Engineer: The target is an NlpC/P60 domain-containing protein from Aneurinibacillus, and the starting design is a 79-residue minibinder.

Target sequence: MKKNFKAVTASLLTAGILLGGMAAPMQAEAADISAKYGSTLNISNESRVIDNIINTGKGLIGKAKYRHAYVPGKYMDCSGFIYYIFKKNGININTLDDDKQVKLGSYVPKNQLKKGDLVFFSTKKNKWDITHVGIYIGSGKILHMANTKYNVTISSLNSSWYKKYYVTARRVVK

Starting design: QEEDLSDEEYERRVREALENGDFEALLRTVKKARRDWDASGASELDTSSPEIKRFKRLVGIIAGRSEITEEQRIRLYPE

Co-folded model of the target and the binder:
């Protein structure tokens, strides 16, 4: 086995469908836009991008497993799952640390949640020691990498655990 | 008995291994951080544990590195 870190960059580099059905080179589209701390990132076609992020995450139900690890699409924890679904759709969350993710974007009051908002929870005495994160998908529900039992699943914010441990929400894109 | 490393030294070794393309050094460092976590007795659910926070920071440094293959990531994070 060669000792090396393979660049993921190379499978492409030309525009167009003439390369066996690849629409664009991976490297040419790699100019991700970065989430901001303290403010919401304005993006074109926000609703469609948010839907794509959520669909990416739903596509992992029954497939990805919870671990404190990062094997994209396969083994992730709650904050790694958030990083992955945004990154897969061109938005760099910049961190897998939920204690930093909670500082991204702008505060959202619970009664103003909309699809794409990140929702944060803590089981600790200091509630700002964040222990869980999910993405709001509407209708009082989050999509998240829950734990080793359920992995990727959809949960209700109105169930007792999520009510009890709710901390805050952040809007990363608009 | 392994040497105690600071968080900063763990992160430095990970970044150096990545800069040098030295996957085996990367693997040794991540495995050492995992052993420190195991030795601490912290539950996977105790995300405030210093050992778990350190391990997650290393995972985060490695996460954005496109040169690390899926096979290599599986070796970094076994069972």
């Amino acid at each position: 086995m060669k000792k090396n870190f393979k660049a993921v960059t190379a499978s492409l580099l030309t525009a167009g469908i003439l390369l066996g059905g690849m629409a664009a080179p991976m490297q040419a589209e790699a100019a991700d836009i970065s989430a901001k701390y303290g403010s919401t990132l304005n993006i074109s076609n926000e609703s469609r991008v948010i839907d794509n992020i959520i669909n990416t995450g739903k596509g992992l139900i029954g497939k990805a497993k919870y671990r404190h690890a990062y094997v994209p699409g396969k083994y992730m924890d709650c904050s790694g799952f958030i990083y992955y679904i945004f990154k897969k759709n061109g938005i760099n969350i910049n961190t897998l640390d939920d204690d930093k993710q909670v500082k991204l974007g702008s505060y959202v009051p619970k009664n103003q949640l909309k699809k794409g908002d990140l929702v944060f929870f803590s089981t600790k005495k200091n509630k700002w020691d964040i222990t869980h994160v999910g993405i709001y998908i509407g209708s009082g529900k989050i999509l998240h990498m829950a734990n080793t039992k359920y992995n990727v699943t959809i949960s209700s914010l109105n169930s007792s655990w999520y009510k009890k441990y709710y901390v805050t929400a952040r809007r990363v894109v608009k | 008995q392994e040497e105690d490393l600071s968080d900063e030294e763990y992160e430095r070794r990970v970044r150096e291994a990545l800069e040098n393309g030295d996957f085996e050094a990367l693997l040794r460092t991540v495995k050492k951080a995992r052993r420190d976590w195991d030795a601490s007795g912290a539950s996977e659910l105790d995300t405030s544990s210093p050992e778990i926070k350190r391990f997650k920071r290393l995972v985060g440094i490695i996460a954005g590195r496109s040169e690390i293959t899926e096979e290599q990531r599986i070796r970094l994070y076994p069972e």

How does the binder sit?

Analyst: All structures and binding outcomes here are computed predictions, not measurements. The binder wraps around a target loop that includes R67, H68, A69, Y70 and V71. Binder W37, E44 and K56 surround target H68, while binder V59 and A63 in helix 3 lie against target Y70. Helix 4 follows the loop as far as target K74. Binder K53 forms a salt bridge with target D99, and binder K56 pairs with target D77 and D98.

Engineer: Taking that as the working design, what does L to F at position 18 do?

Analyst: Binder L18, in helix 1, has no lasting contact with the target. The candidate comes out behind in the prediction. The new ring reaches target F5, but binder R73 loses its hydrogen bond to the backbone of target Y70, which may outweigh the gain.

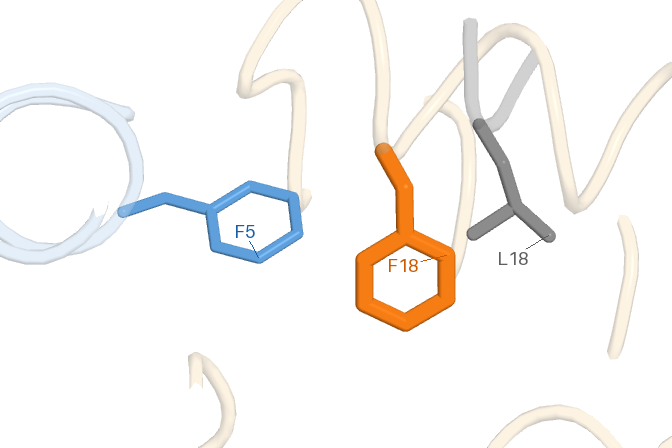
L to F at position 18 near target F5, with the old side chain gray, the new one orange and target residues blue. Here and below, any dashes link polar atoms that lie close in one sampled model; the text goes by what most predictions agree on, which may be fewer bonds.

Engineer: What about Y to E at position 77?

Analyst: Binder Y77, in helix 4, rests against target A69 and Y70, and its backbone hydrogen-bonds to target R67. The edit is predicted to be severely damaging. No reliable bound arrangement emerges, so there are no new contacts to read. A charged carboxylate is probably a poor substitute for a ring on this largely nonpolar patch.

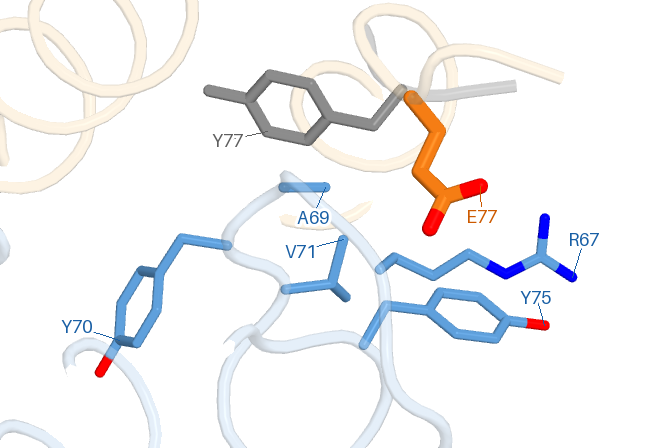
Y to E at position 77, with target R67, A69 and Y70.

Engineer: And Y to N at position 77?

Analyst: This takes the same ring away from target A69 and Y70. Predicted affinity decreases sharply, so tyrosine stays. Asparagine touches only target A69, and binder R73 loses its bond to the target backbone. The side chain seems too small to cover the patch.

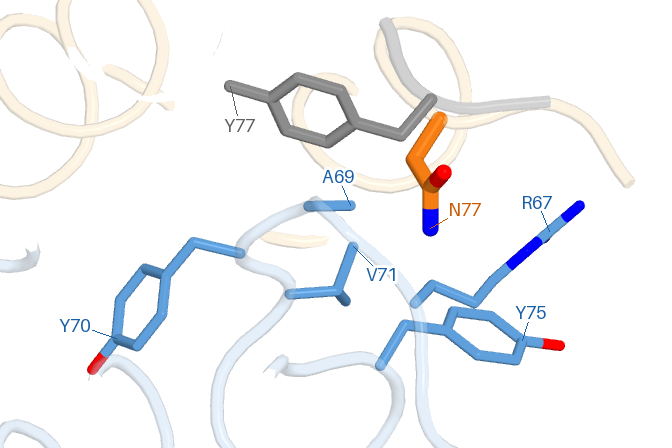
Y to N at position 77, with target R67, A69 and Y70.

Engineer: How does E to I at position 70 fare?

Analyst: Binder E70, in helix 4, lies against target K74 and forms a salt bridge with it. This candidate is less likely to bind, by the model. Isoleucine meets target P72 instead, and the binder shifts, suggesting that the charge pair helps position the helix.

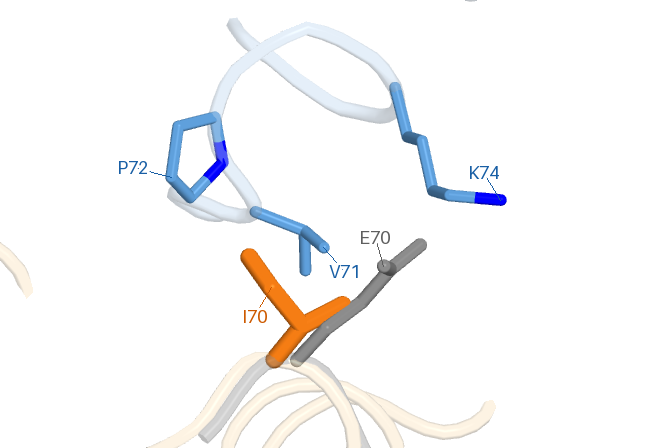
E to I at position 70, beside target V71, P72 and K74.

Engineer: What happens with Q to M at position 72 and P to L at position 78?

Analyst: Both are in helix 4. Binder Q72 has no regular partner on the target, while the backbone of binder P78 hydrogen-bonds to target R67. The candidate comes out ahead in the prediction and becomes the working design. Leucine settles against target R67 and Y75, although binder positions 77 and 78 give up their backbone bonds to that arginine. The methionine makes no stable contact. Added nonpolar packing by leucine is a plausible reason, but neither edit is seen alone.

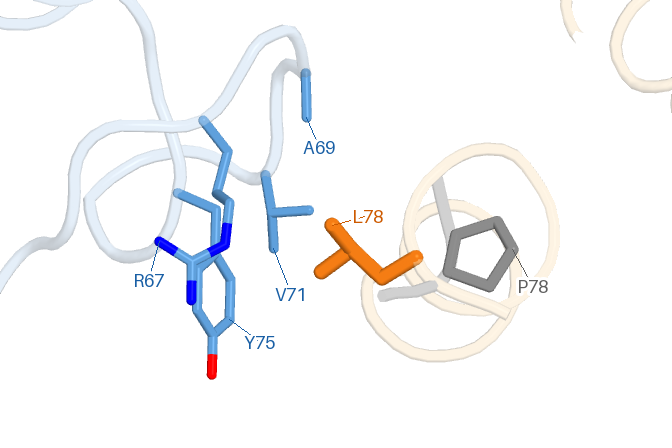
P to L at position 78, with target R67 and Y75.

Engineer: And E to L at position 19 with A to I at position 63?

Analyst: Binder E19, in helix 1, is off the interface, and binder A63 touches target Y70 and L96. The result is expected to be a much weaker binder. The leucine stays clear of the target, while isoleucine keeps alanine's partners and adds target Y83. The contacts don't explain the drop, though a branched side chain may fit awkwardly here.

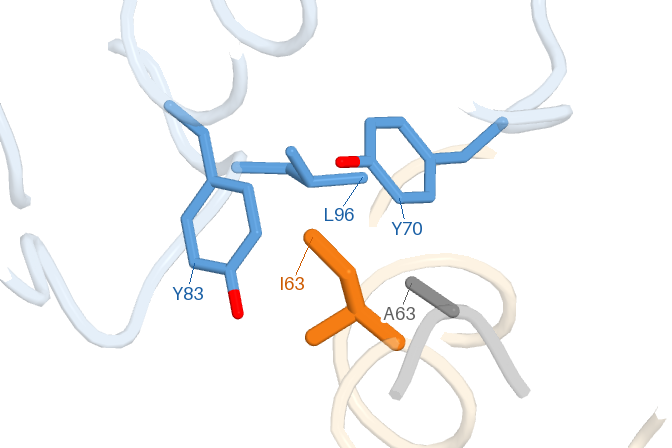
A to I at position 63, among target Y70, Y83 and L96.

Engineer: What about R to H at position 65 with E to L at position 70?

Analyst: Binder R65, in a loop, grazes target K6, and binder E70 touches target V71 while pairing with target K74. Predicted affinity decreases. Histidine finds no lasting partner, and leucine moves to target P72. New packing elsewhere, on target F5 and H68, doesn't rescue the candidate. As with isoleucine at position 70, the missing salt bridge is a likely contributor.

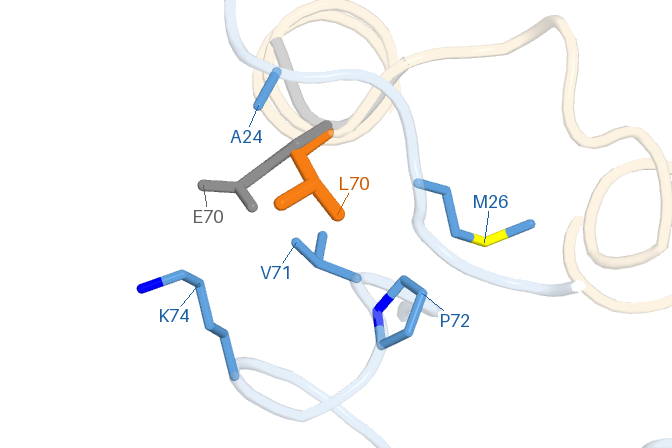
E to L at position 70, with the old binder overlaid on the new pose, near target V71, P72 and K74.

Engineer: How about E to Q at position 19 with R to E at position 73?

Analyst: Binder E19 has no target partner, whereas binder R73, in helix 4, bonds to the backbone of target Y70 and leans on target V71. By the model, this candidate is far less likely to bind. It has no dependable placement on the target. A glutamate side chain cannot donate a hydrogen bond to a backbone carbonyl, which may be the cause, though the other edit cannot be excluded.

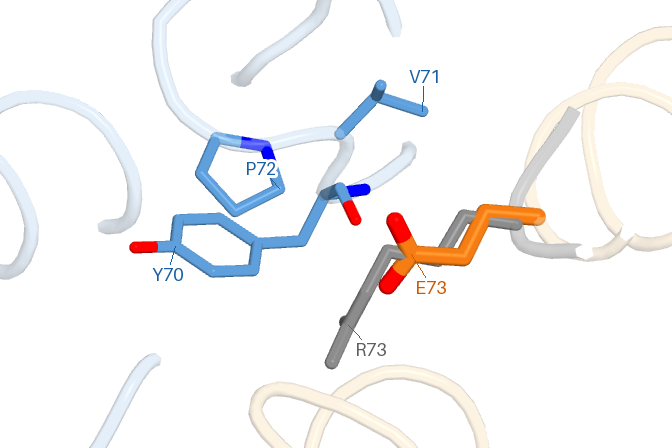
R to E at position 73, with target Y70, V71 and P72.

Engineer: What do F to M at position 55 and I to M at position 74 do together?

Analyst: Binder F55, in helix 3, just brushes target H68, and binder I74, in helix 4, sits on target V71. The pair is predicted to be damaging. Binder M55 remains marginal, and binder M74 extends its reach to target Y75, but binder K53 loses its salt bridge to target D99. That loss, or the cost of ordering flexible methionines, may exceed the benefit of extra packing.

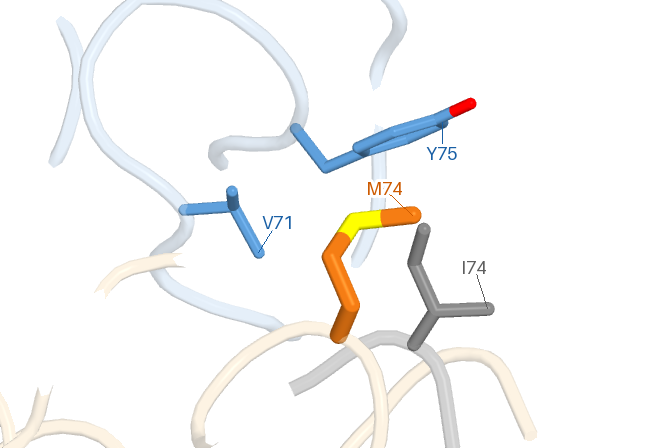
I to M at position 74, beside target V71 and Y75.

Engineer: And E to P at position 44?

Analyst: Binder E44 lies in a loop and hydrogen-bonds through its backbone to target H68. The candidate falls behind in the prediction. Proline keeps that bond, and binder K56 regains a salt bridge to target D98, so the contacts offer no clear explanation. Proline may restrict the loop unfavorably.

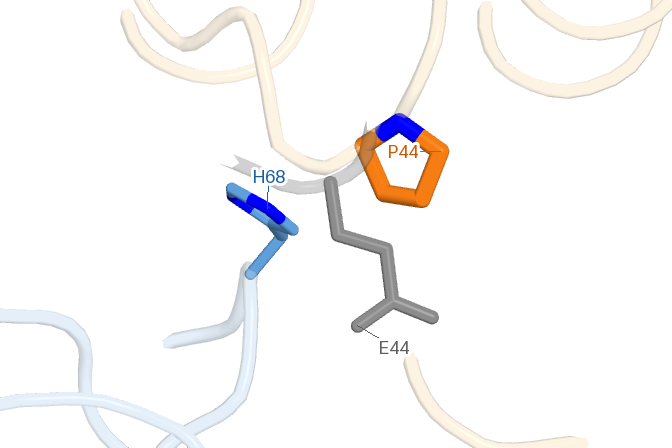
E to P at position 44, next to target H68.

Engineer: What about L to N at position 45?

Analyst: Binder L45, in the same loop, makes no consistent target contact. The edit is predicted to be advantageous and joins the working design. Asparagine nestles against target T148, hydrogen-bonding to its side chain and backbone. Binder E44 now also touches target Y66 and R67 and bonds to the backbone of target H68, although binder D46 loses its salt bridge to target K124. An amide can both donate and accept hydrogen bonds, which probably helps seat the loop on this polar surface.

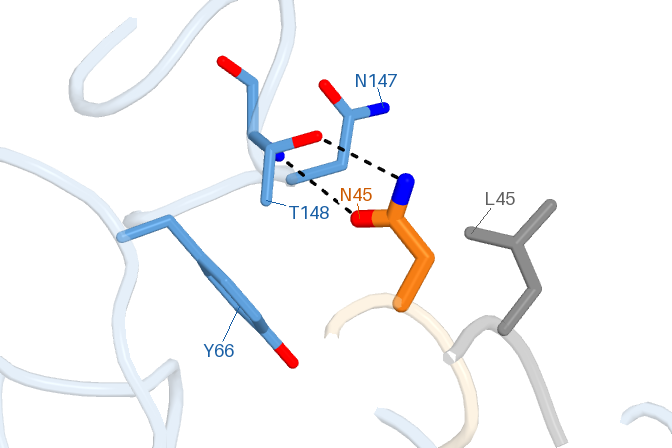
L to N at position 45, with target Y66, N147 and T148.

Engineer: From there, what about E to P at position 44 with I to L at position 68?

Analyst: Binder E44 now bonds to target H68 and also touches target Y66, R67 and T148. Binder I68, in another loop, meets target F5. This is expected to be a weaker binder. Proline retains only its backbone bond to target H68, leucine loses touch with the target, and binder N45 lets go of target T148. Binder positions 44 and 45 may support each other, though either edit could contribute.

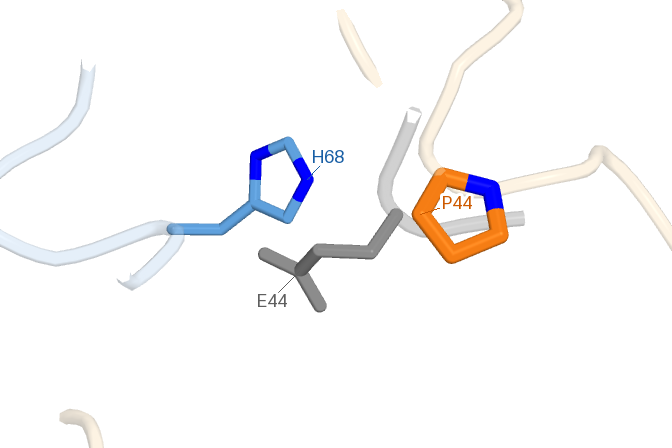
E to P at position 44, with the old binder overlaid on the new pose, beside target H68.

Engineer: And R to K at position 34 with K to R at position 56?

Analyst: Binder R34, in helix 2, is off the interface. Binder K56, in helix 3, lies against target H68 and at this stage pairs with target D77. Predicted affinity increases, and both edits enter the working design. Arginine keeps those contacts, adding a salt bridge to target D98 and a hydrogen bond to target S79, while binder F55 closes onto target H68. Binder K34 gains no partner. The broad guanidinium group probably suits this acidic site, although the two edits are not separated.

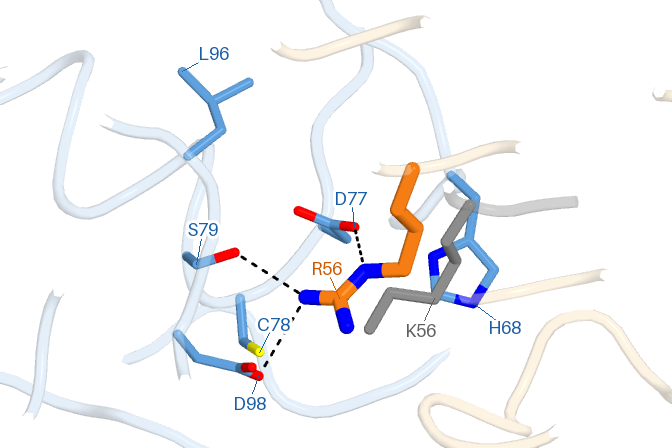
K to R at position 56, among target H68, D77, S79 and D98.

Engineer: What happens with N to H at position 45 and Y to F at position 77?

Analyst: Binder N45 bonds to target T148, and binder Y77 covers target A69 and Y70. The candidate comes out far behind in the prediction. Phenylalanine preserves the ring's contacts, but histidine scarcely reaches target T148, and binder E44 loses much of its hold. That points toward the loop, without ruling out a role for tyrosine's hydroxyl.

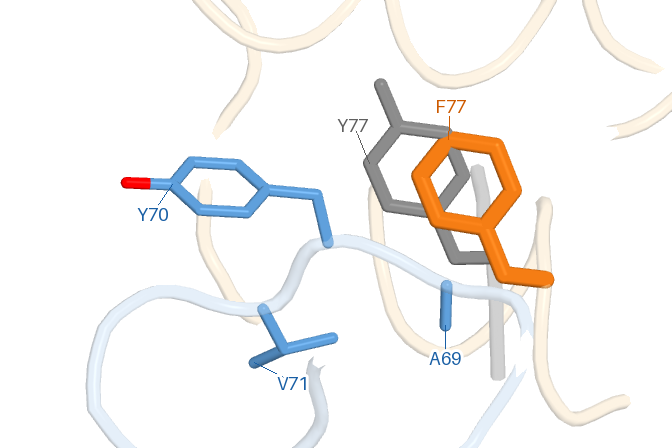
Y to F at position 77, with target A69, Y70 and V71.

Engineer: How about E to K at position 24 with E to S at position 44?

Analyst: Binder E24, in helix 2, has no stable target contact. Binder E44 engages target Y66, H68 and T148 and forms a salt bridge with target R67. The combination is predicted to be strongly damaging. Lysine finds no partner, serine keeps only its backbone bond to target H68, and binder N45 separates from target T148. Serine probably lacks the reach and charge to secure the loop, though the charge reversal at position 24 may also matter.

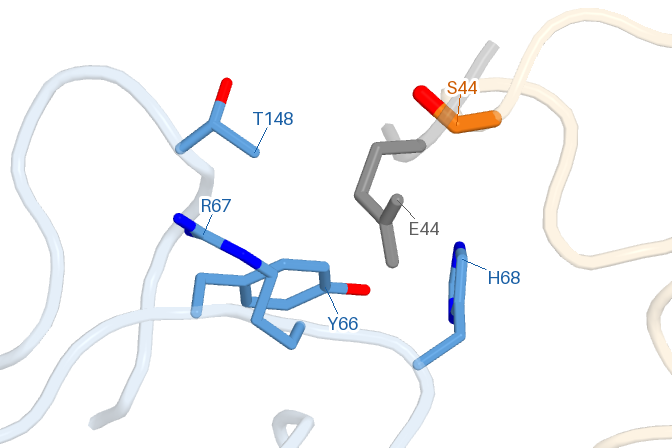
E to S at position 44, with target Y66, R67, H68 and T148.

Engineer: What does W to R at position 37 do?

Analyst: Binder W37, in helix 2, presses against target H68. The edit makes binding less likely, by the model. Arginine only skims the histidine, binder E44 stops packing against target Y66 and R67, and binder S48 stops packing against target K124. The broad indole ring seems to support both the histidine and the neighboring binder loop.

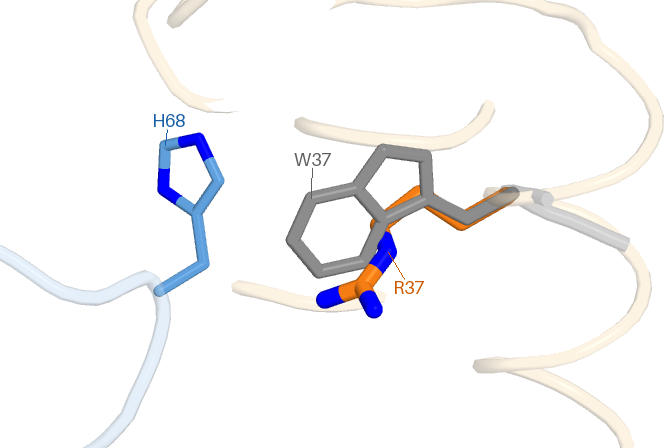
W to R at position 37, beside target H68.

Engineer: And I to M at position 52 with Y to W at position 77?

Analyst: Binder I52, in helix 3, touches target H68, and binder Y77 still covers target A69 and Y70. Predicted affinity decreases steeply. Methionine maintains the histidine contact, but tryptophan misses target Y70, and binder E44 loosens its grip. The larger ring may not fit the patch, although its effect cannot be separated from methionine's.

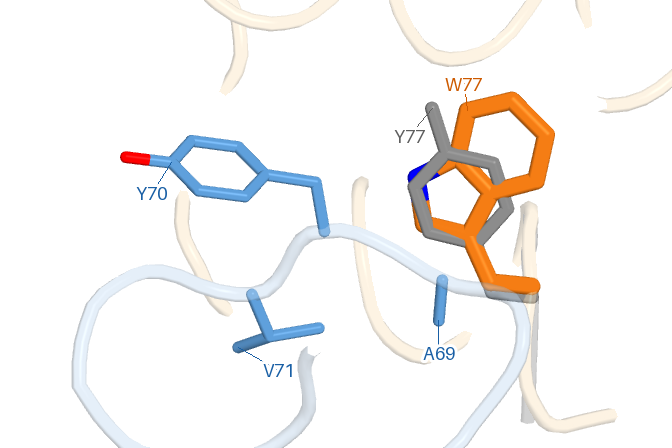
Y to W at position 77, with target A69, Y70 and V71.

Engineer: What about E to I at position 24 with R to G at position 56?

Analyst: Binder E24 is off the interface, while binder R56 engages target H68, D77, S79 and D98. The candidate is expected to be a weaker binder, so the working design stands. Neither new residue makes lasting contact, and binder D46 loses its backbone bond to target H68. Emptying the acidic site probably contributes, perhaps cushioned by binder K53, which picks up target D98 and the backbone of target I130.

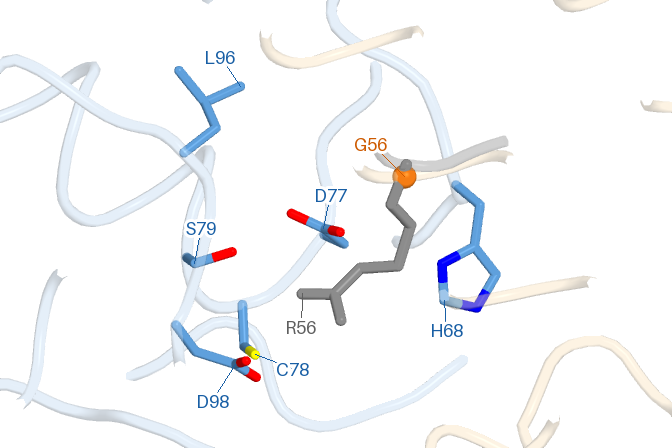
R to G at position 56, among target H68, D77, S79 and D98.

Engineer: Which design is best overall?

Analyst: The working design, which carries R to K at position 34, L to N at position 45, K to R at position 56, Q to M at position 72 and P to L at position 78. It comes out far ahead of the start in the prediction, with a confidently modelled interface.

Final design: QEEDLSDEEYERRVREALENGDFEALLRTVKKAKRDWDASGASENDTSSPEIKRFRRLVGIIAGRSEITEEMRIRLYLE

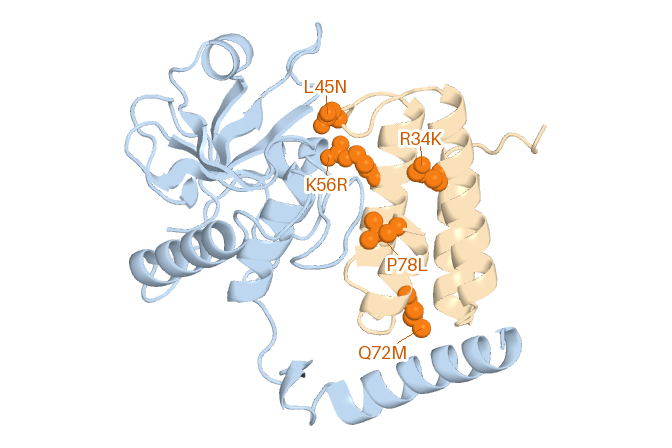
The whole final complex, with the target pale blue, the binder pale orange and side chains that differ from the start as orange spheres.

Engineer: What does this target want from a binder?

Analyst: The predictions favor enclosing target H68 with nonpolar side chains, as binder W37, I52 and F55 do, and offering a long positive side chain at position 56 to target D77 and D98. In the binder's loop, they favor glutamate at 44, reaching target Y66 and R67, beside asparagine at 45, bonding to target T148.

Along helix 4, they favor glutamate at 70 for target K74, arginine at 73 for the backbone of target Y70, tyrosine at 77 over target A69 and Y70, and leucine at 78 against target R67 and Y75. The preferences at 52, 55, 56, 73 and 78 rest on paired edits and are less certain, as is keeping position 63 small.

The predictions argue against replacing the tyrosine at 77, putting proline or serine at 44, or trading the charge at 70 for a nonpolar side chain. Extra packing alone is an unreliable guide, since several candidates gain contacts and still lose predicted affinity.